# Fitting a nanobody to a Rathayibacter nucleotidyltransferase

The site on this nucleotidyltransferase from Rathayibacter iranicus mixes hydrophobic helix faces and valine-rich strands with charges of both signs. A binder had to cover the nonpolar surface without stranding polar groups away from water. Structures and shifts in affinity were all computed, and none was checked by experiment.

Target sequence: MLDRLLRAARLRPSIALEYLADDIRRLAHDHGLTDVRVFGSSARGTDDERSDVDLLVVAEPAVDFLRLAAFRARAEEILGFPVDVVVDVDGNDTVSGIRREAIPL

Starting nanobody: EVQLVESGGGLVRAGGSLRLSCAASLRTSSSSNYAMGWFRQDPGKEREFVAAILMREGITSYPDSVKGRFTISKDNARNAVYLQMNNLKPEDTAVYYCAVLGGVSPRGPPGYYWGQGTQVTVSS

Here is the predicted structure of the unmutated complex.
């Protein structure tokens, strides 16, 4: 049963996220990451089987680049799509457009 | 393959300053991300993290031992980072290695890459 759900979730990232959101939030927490949000094509509903999963996260108390890379790699294994992770920092204008677009996982 | 070229090391008295530079030879797309940073190593010890920056977001990280004294900055056009080291202490004496820390983006560098190192010596 789980295998069939996981195969169906591989149709596109937004389906995978719908079924695996709790697993991704738990994984993020284990890596010092919180406030996981989705942006890009998955958030807009325009994703397809070739789309990335685009995640926006908060790192507390500070960014740990090894844990960030490990989270991305493991999230990619769970979801079955390439994963891009953007770190949100309050007041950072570089990510302000992403912050406005992003929706809760 | 990623190659790194460091410069700017040397001898300085305690309380002085140095600026290290490092450029990476890598191809990146506008959506690619990676971190660059600095590690240091005394003879007989393991490498110690000194500073890093996410090249897309500009977010920095420092250990307490250098916080407030060292500042990392970037130049994305050159794939380069700089380490401004102020109020140097004898315990900052080490070989400083530039690094590319990959694996943070699916289209960025996949692994970790190291320069040859530059010696920083702080005399008391």
């Amino acid at each position: 049963m789980l295998d069939r759900l996981l195969r169906a979730a591989r149709l596109r990232p937004s389906i995978a996220l719908e079924y695996l959101a709790d697993d991704i939030r738990r994984l993020a927490h284990d890596h010092g990451l919180t406030d996981v949000r989705v942006f890009g094509s998955s958030a807009r509903g325009t994703d397809d089987e070739r789309s990335d999963v685009d995640l926006l996260v908060v790192a507390e108390p500070a960014v740990d680049f090894l844990r960030l890379a490990a989270f991305r790699a493991r999230a990619e294994e769970i979801l079955g799509f390439p994963v891009d992770v953007v770190v949100d920092v309050d007041g950072n204008d570089t990510v302000s457009g992403i912050r406005r677009e992003a929706i809760p996982l | 393959e990623v190659q790194l070229v460091e410069s700017g090391g040397g001898l300085v008295r305690a309380g002085g300053s140095l600026r290290l530079s490092c450029a990476a030879s890598l191809r990146t797309s506008s959506s690619s991300n990676y971190a660059m940073g600095w590690f240091r190593q005394d003879p007989g010890k393991e490498r110690e993290f000194v500073a890093a920056i996410l090249m897309r977001e500009g977010i920095t990280s420092y250990p307490d031992s250098v916080k407030g004294r060292f500042t990392i900055s970037k130049d994305n056009a050159r794939n380069a980072v700089y380490l401004q080291m102020n109020n140097l202490k004898p315990e900052d004496t080490a070989v400083y290695y530039c690094a590319v820390l990959g694996g943070v983006s699916p289209r960025g560098p996949p692994g970790y890459y190291w320069g040859q190192g530059t010696q920083v010596t702080v005399s008391s």

Numbering runs sequentially along each chain, without an antibody scheme. All edits were in the binder, and each mutant was compared with the template, the best design up to that point.

## The CDR2 face and its neighbours

Ser32Arg with Glu57Gln was expected to enhance affinity, and this mutant became the template. In CDR1, Ser32 had lacked a steady partner, whereas arginine reached target Asp84 and formed a salt bridge with Glu76, despite lying near positive Arg72. In CDR2, Gln57 kept the glutamate's hydrogen bonds to target Val87 and Asn92, bonded further to Asn92 and packed more widely. An amide can donate as well as accept hydrogen bonds, which may have helped, but the pose shifted and neither edit was tested alone.

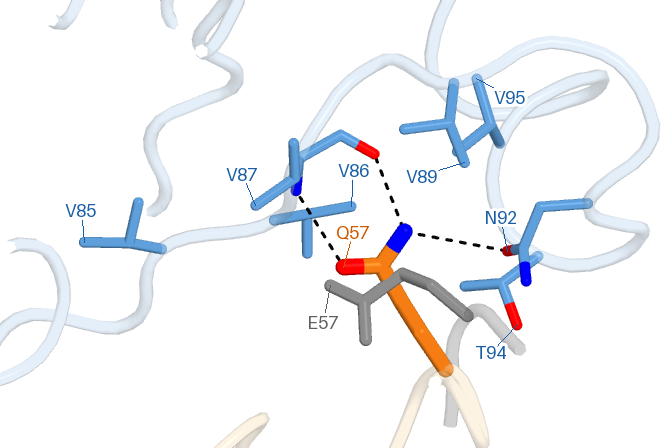
Glu57Gln near target Val86, Val87, Asn92 and Thr94, with the old side chain gray, the new one orange and target residues blue. In every panel, a dashed line is a polar contact in that particular model; only those that persist from model to model count as bonds in the text.

Leu54Met, Gln57Asp and Gly102Asp together were expected to reduce affinity sharply. Met54 still lay against target Phe65 and Leu68, but the shorter, charged Asp57 retained only the bond to the backbone of target Val87. In CDR3, Asp102 lost the glycine's backbone bond to target Arg72. Either loss could have contributed.

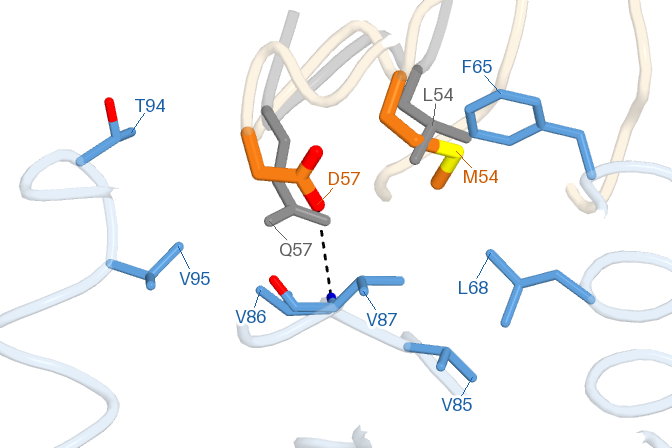
Gln57Asp and Leu54Met with target Phe65, Leu68, Val87 and Thr94.

A large reduction in affinity was also predicted for Ala52Lys, Leu54Ile and Tyr112Val. The original residues had covered target Phe65, Leu68 and Leu66, and the mutant could not be placed reliably. A long, charged lysine against Phe65 was a plausible but unproven cause.

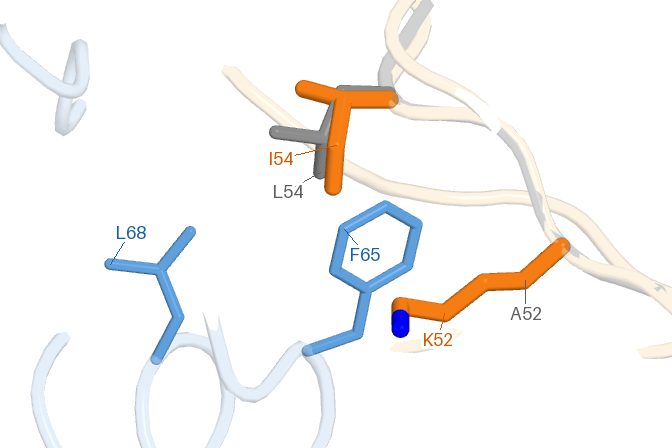
Leu54Ile and Ala52Lys laid onto the template's pose, beside target Phe65 and Leu68.

Combining Asn33Asp, Ala52Thr and Gln57Asp was expected to reduce affinity greatly. No dependable binding mode emerged. Binder Asn33 had bonded to target Asp84 and Val85, so an aspartate there may have met charge repulsion, while the other edits altered residues facing target Phe65 and Asn92.

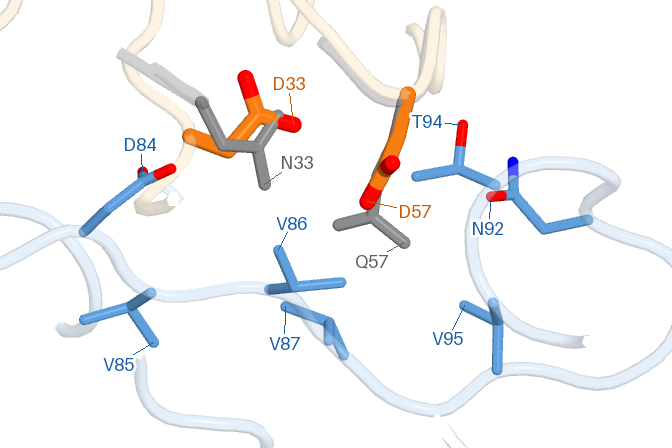
Gln57Asp and Asn33Asp laid onto the template's pose, near target Asp84, Val85, Val87 and Asn92.

## Around the target's Pro82 and Phe65

Pro106Ala was expected to leave affinity about the same. This CDR3 proline had no lasting contact in the template. Alanine rested on target Pro82, apparently to little benefit, and was not adopted.

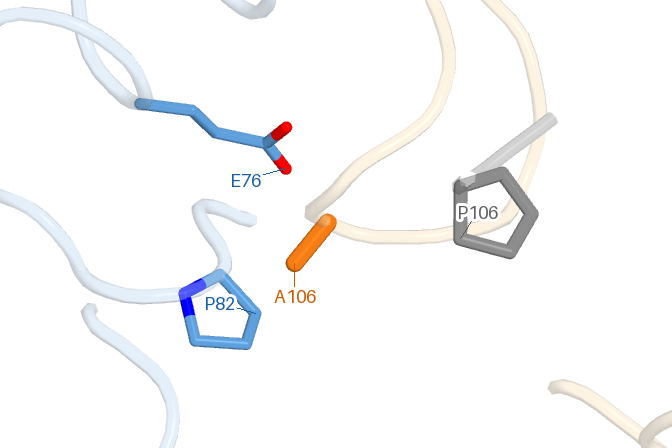
Pro106Ala near target Glu76 and Pro82, with the old binder laid onto the new pose.

Predicted affinity was likewise essentially unchanged by Ile53Leu, so the template stood. Both isomers only grazed target Phe65, which probably made their branching unimportant.

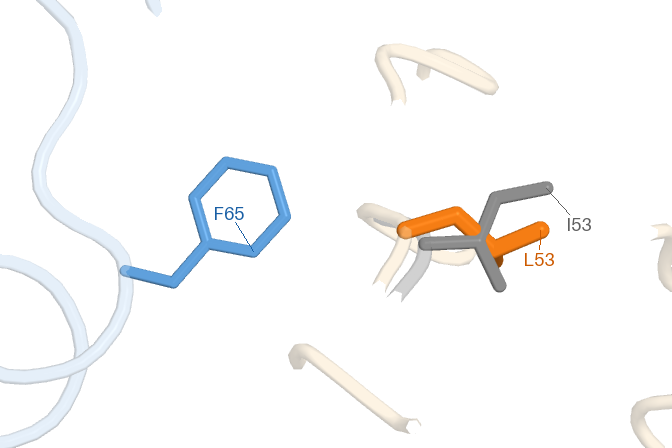
Ile53Leu beside target Phe65.

Leu54Asn alone was expected to reduce affinity severely. Leucine had spanned target Phe65 and Leu68, but asparagine reached only Phe65. The pose moved, and the salt bridge from binder Arg32 to target Glu76 disappeared. A polar amide seemed a poor cover for this hydrophobic patch.

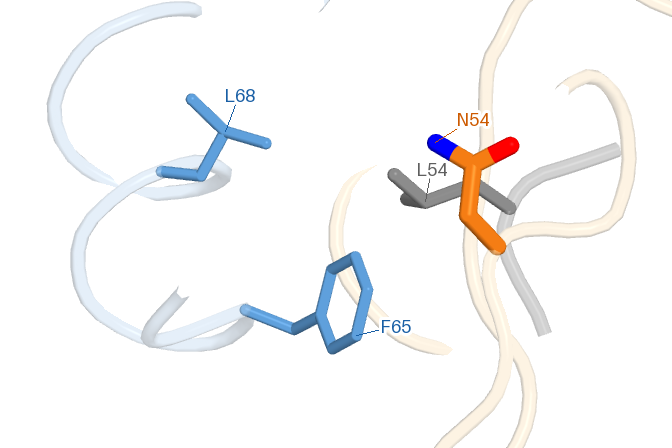
Leu54Asn with target Phe65 and Leu68.

## CDR1 and CDR3 along the helix and strand

Asn33Phe with Thr60Leu was expected to reduce affinity. Phe33 gave up the bonds to target Asp84 and Val85 and found no stable partner, while binder position 60 stayed at the fringe of target Phe65. Binder Tyr34 gained packing on the helix, but this apparently did not offset losses that included Arg32's hold on target Glu76 and Asp84.

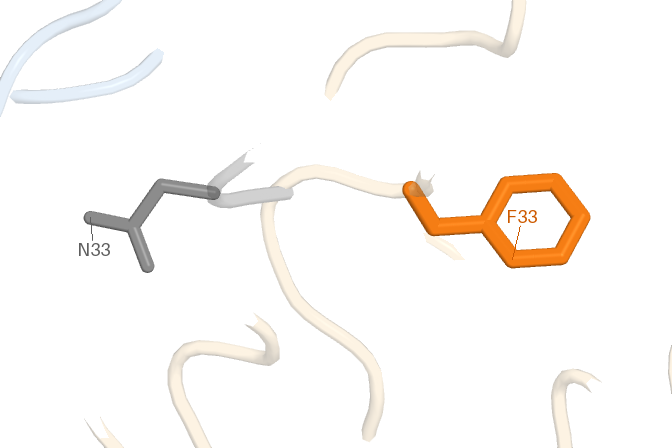
Asn33Phe, with the old binder laid onto the new pose and no target residue close enough to draw.

Leu101Asp, Pro106Ala and Tyr112Leu were together expected to enhance affinity, and all were carried into the new template. Leu101 had lain on target Phe65 and Leu66; aspartate instead met Ala69 and formed a salt bridge with Arg72. Leu112 only brushed target Leu66, which binder framework residue Phe39 now contacted, and Ala106 again touched target Pro82. Since Pro106Ala alone had been neutral, the other edits were likelier sources of the gain, perhaps through the new charge pair.

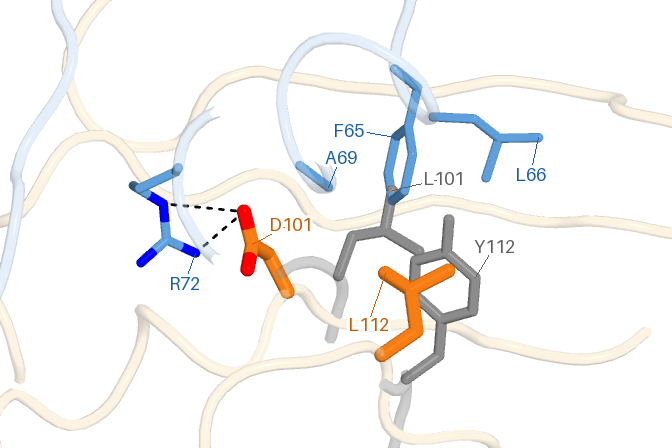
Leu101Asp and Tyr112Leu with target Phe65, Leu66, Ala69 and Arg72.

## The target's Val86 to Thr94 stretch

Gln57Met with Pro110His was expected to reduce affinity. Methionine preserved the packing and its own backbone bond to target Asn92, but the other hydrogen bonds to Val87 and Asn92 were lost, suggesting that shape alone was insufficient. The CDR3 edit, which traded contact with target Ala73 for Leu66, may also have mattered.

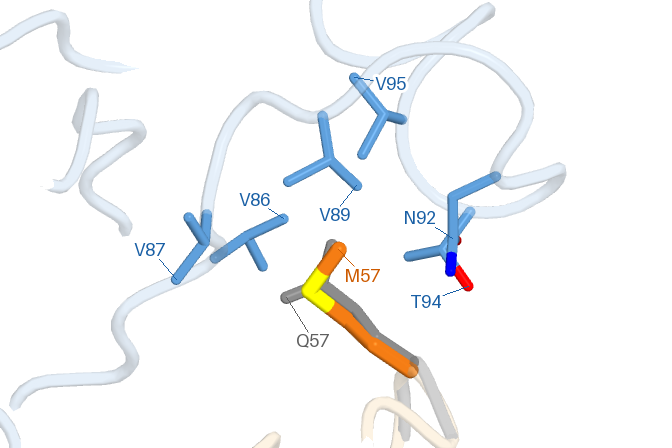
Gln57Met near target Val86, Val87, Asn92 and Thr94.

For Gln57Leu alone, the expected reduction in affinity was large. The complex had no trustworthy pose. Leucine is branched and cannot hydrogen-bond through its side chain, so it probably could not replace glutamine against target Val87 and Asn92.

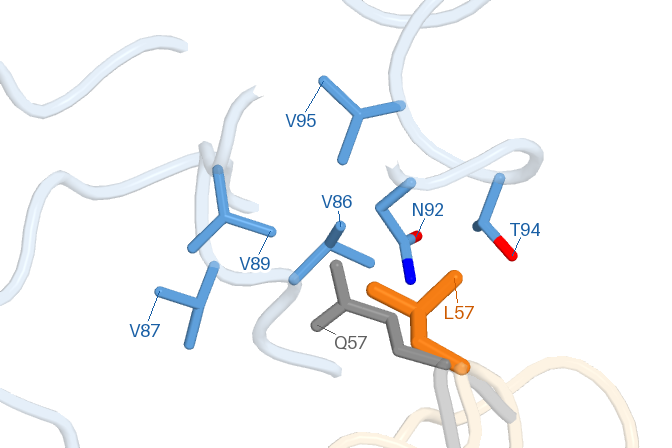
Gln57Leu laid onto the template's pose, near target Val86, Val87, Asn92 and Thr94.

## The charged residues and their surroundings

Asn33Asp with Tyr34Phe was expected to reduce affinity substantially. Asp33 lost the bonds to target Asp84 and Val85, and Phe34 lost the tyrosine's light touch on target Arg72. Binder Arg32 also lost its salt bridge, which in this template was to target Asp52. Repulsion from Asp84 was again plausible, though not isolated.

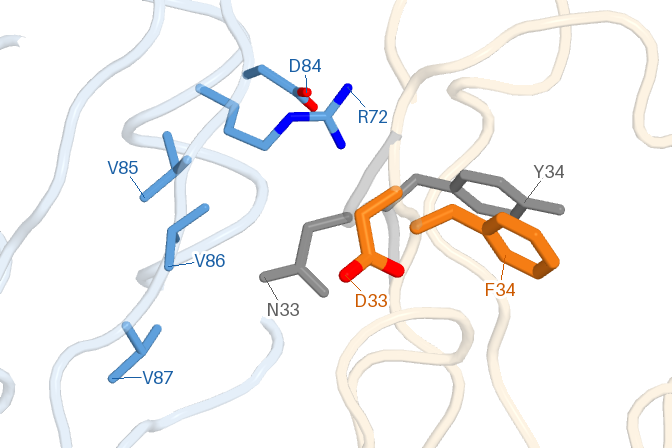
Asn33Asp and Tyr34Phe near target Arg72, Asp84 and Val85.

A steep fall in predicted affinity followed Arg32Tyr, Ile59Tyr and Asp101Ile. Ile59 had touched target Val89; tyrosine added packing on Val63 and Phe65 and a bond to the Val63 backbone. However, Tyr32 was left without a partner, Ile101 moved to target Phe65, and the pose shifted. Losing the salt bridges to target Asp52 and Arg72 probably outweighed the added contacts.

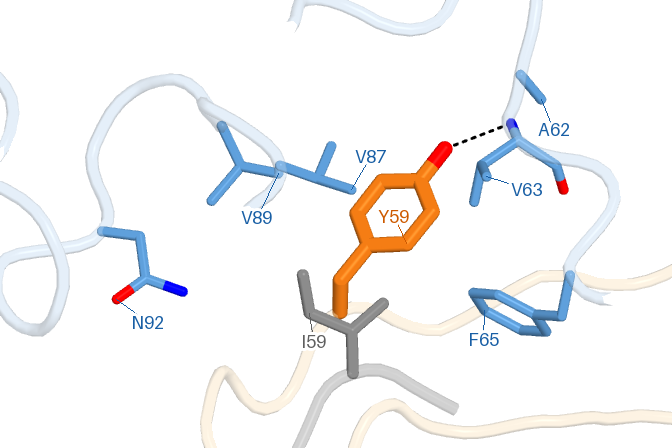
Ile59Tyr among target Val63, Phe65 and Val89.

Arg32His, Arg56Tyr and Gln57Ile were expected to reduce affinity drastically, and the mutant's placement was uncertain. The edits removed the arginines paired with target Asp52 and Asp84, along with the amide facing Val87 and Asn92, so no single cause could be assigned.

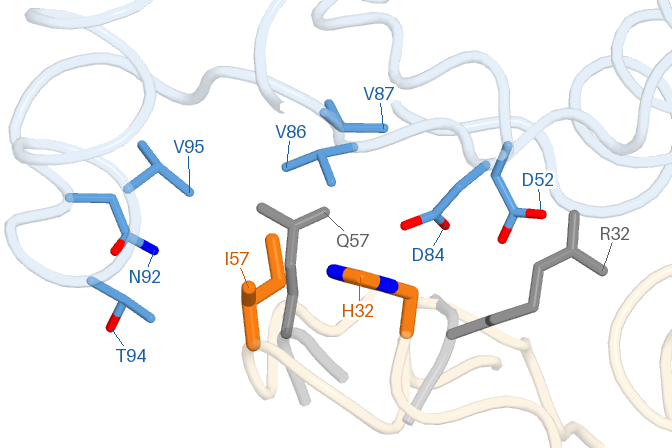
Gln57Ile and Arg32His near target Asp52, Asp84, Val87 and Asn92.

With Asp101Asn and Gly111Met, affinity was expected to drop heavily. No credible pose was found. Asparagine lacked the charge that had paired with target Arg72, and methionine added bulk where glycine had skimmed target Ala73. Either might have unsettled CDR3.

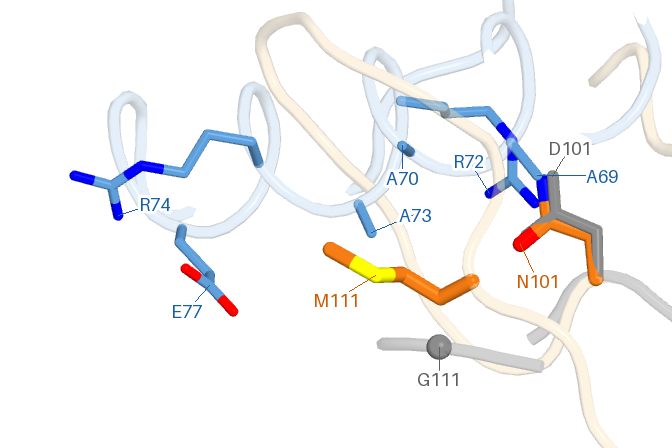
Asp101Asn and Gly111Met laid onto the template's pose, near target Ala69, Arg72 and Ala73.

Asn33Thr was expected to enhance affinity and entered the template. Threonine made no steady contact, giving up the bonds to target Asp84 and Val85, which were evidently dispensable. Meanwhile binder Tyr34 settled on target Arg72 and Asp84, and binder Phe39 on target Phe65. The benefit was probably indirect: a small, neutral residue may have let the loop seat differently from phenylalanine or aspartate.

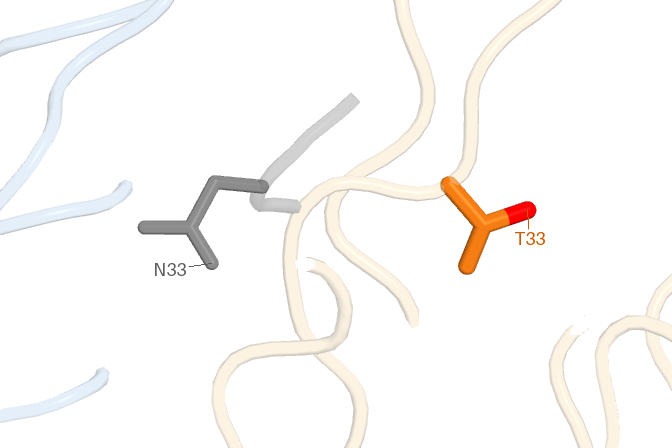
Asn33Thr, with the old binder laid onto the new pose and no target residue near enough to draw.

## The target's Phe65 and Leu68 patch

Gly37Ala was expected to have little effect on affinity and was not kept. The added methyl firmed up a marginal contact with target Phe65, but binder Gln57 lost a hydrogen bond to target Asn92, possibly cancelling any benefit.

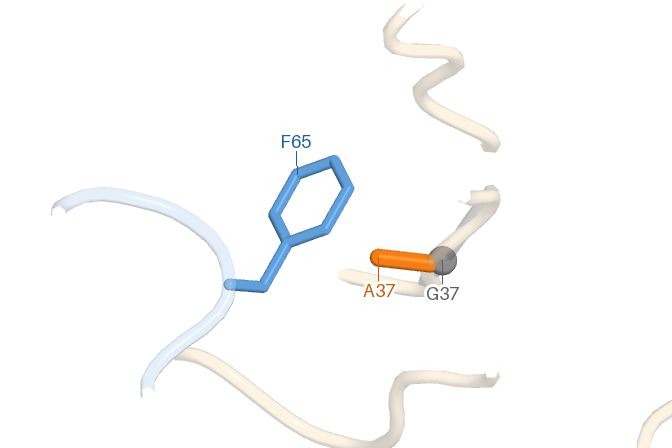
Gly37Ala beside target Phe65.

Tyr34Gln with Leu54Glu was expected to reduce affinity by a wide margin. Gln34 kept the tyrosine's packing on target Arg72 and Asp84, whereas Glu54 left target Leu68 and only skirted Val85. Binder Gln57 also lost its bonds to target Asn92. Given the Leu54Asn result, a charge at this hydrophobic position was the likelier cause.

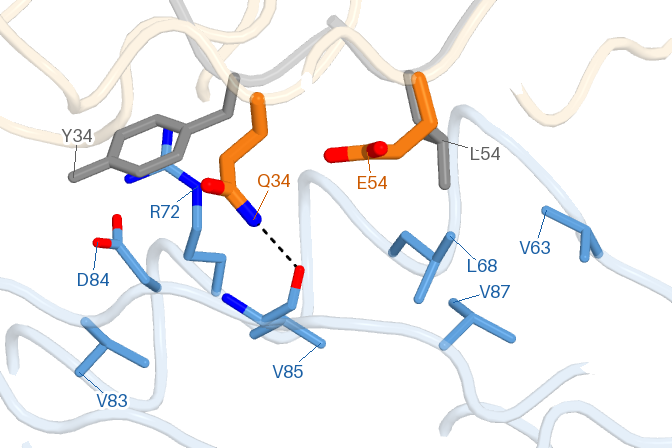
Tyr34Gln and Leu54Glu near target Leu68, Arg72, Asp84 and Val85.

## What the site asked of a binder

The best design carried Ser32Arg, Asn33Thr, Glu57Gln, Leu101Asp, Pro106Ala and Tyr112Leu. It was expected to enhance affinity greatly over the starting nanobody, and its interface was modelled with confidence.

Final nanobody: EVQLVESGGGLVRAGGSLRLSCAASLRTSSSRTYAMGWFRQDPGKEREFVAAILMRQGITSYPDSVKGRFTISKDNARNAVYLQMNNLKPEDTAVYYCAVDGGVSARGPPGLYWGQGTQVTVSS

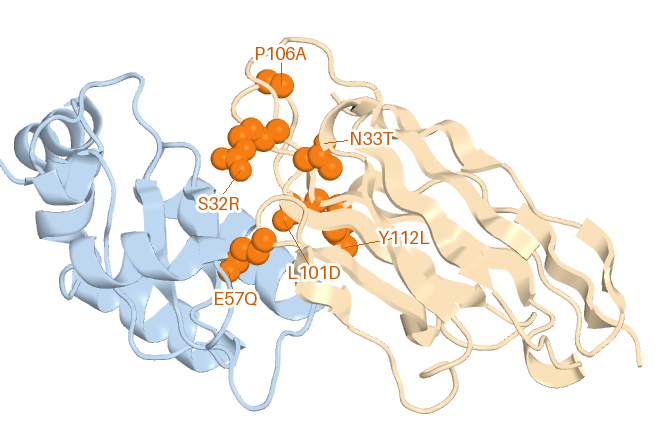
The final complex, with the target pale blue, the binder pale orange and side chains that differ from the start as orange spheres.

The predictions favored a nonpolar cover for target Phe65, Leu66 and Leu68, supplied by binder Ala35, Phe39, Ala52, Leu54, Ala99 and Leu112. They favored glutamine at binder position 57, which both packed and hydrogen-bonded around target Val87 and Asn92. Complementary charges completed the interface: binder Asp101 faced target Arg72, while binder Arg32 and Arg56 ended up paired with target Asp84. These charges were only edited in combinations, so their individual worth was less certain. At binder position 33, small, neutral threonine was preferred, with neighbouring Tyr34 lying on the target.

The predictions argued against polar or charged residues at binder position 54, hydrophobic or acidic replacements for Gln57 and, more tentatively, aspartate or phenylalanine at 33 and removal of the paired charges. Small added contacts from binder positions 37 and 106 brought no clear predicted gain on their own.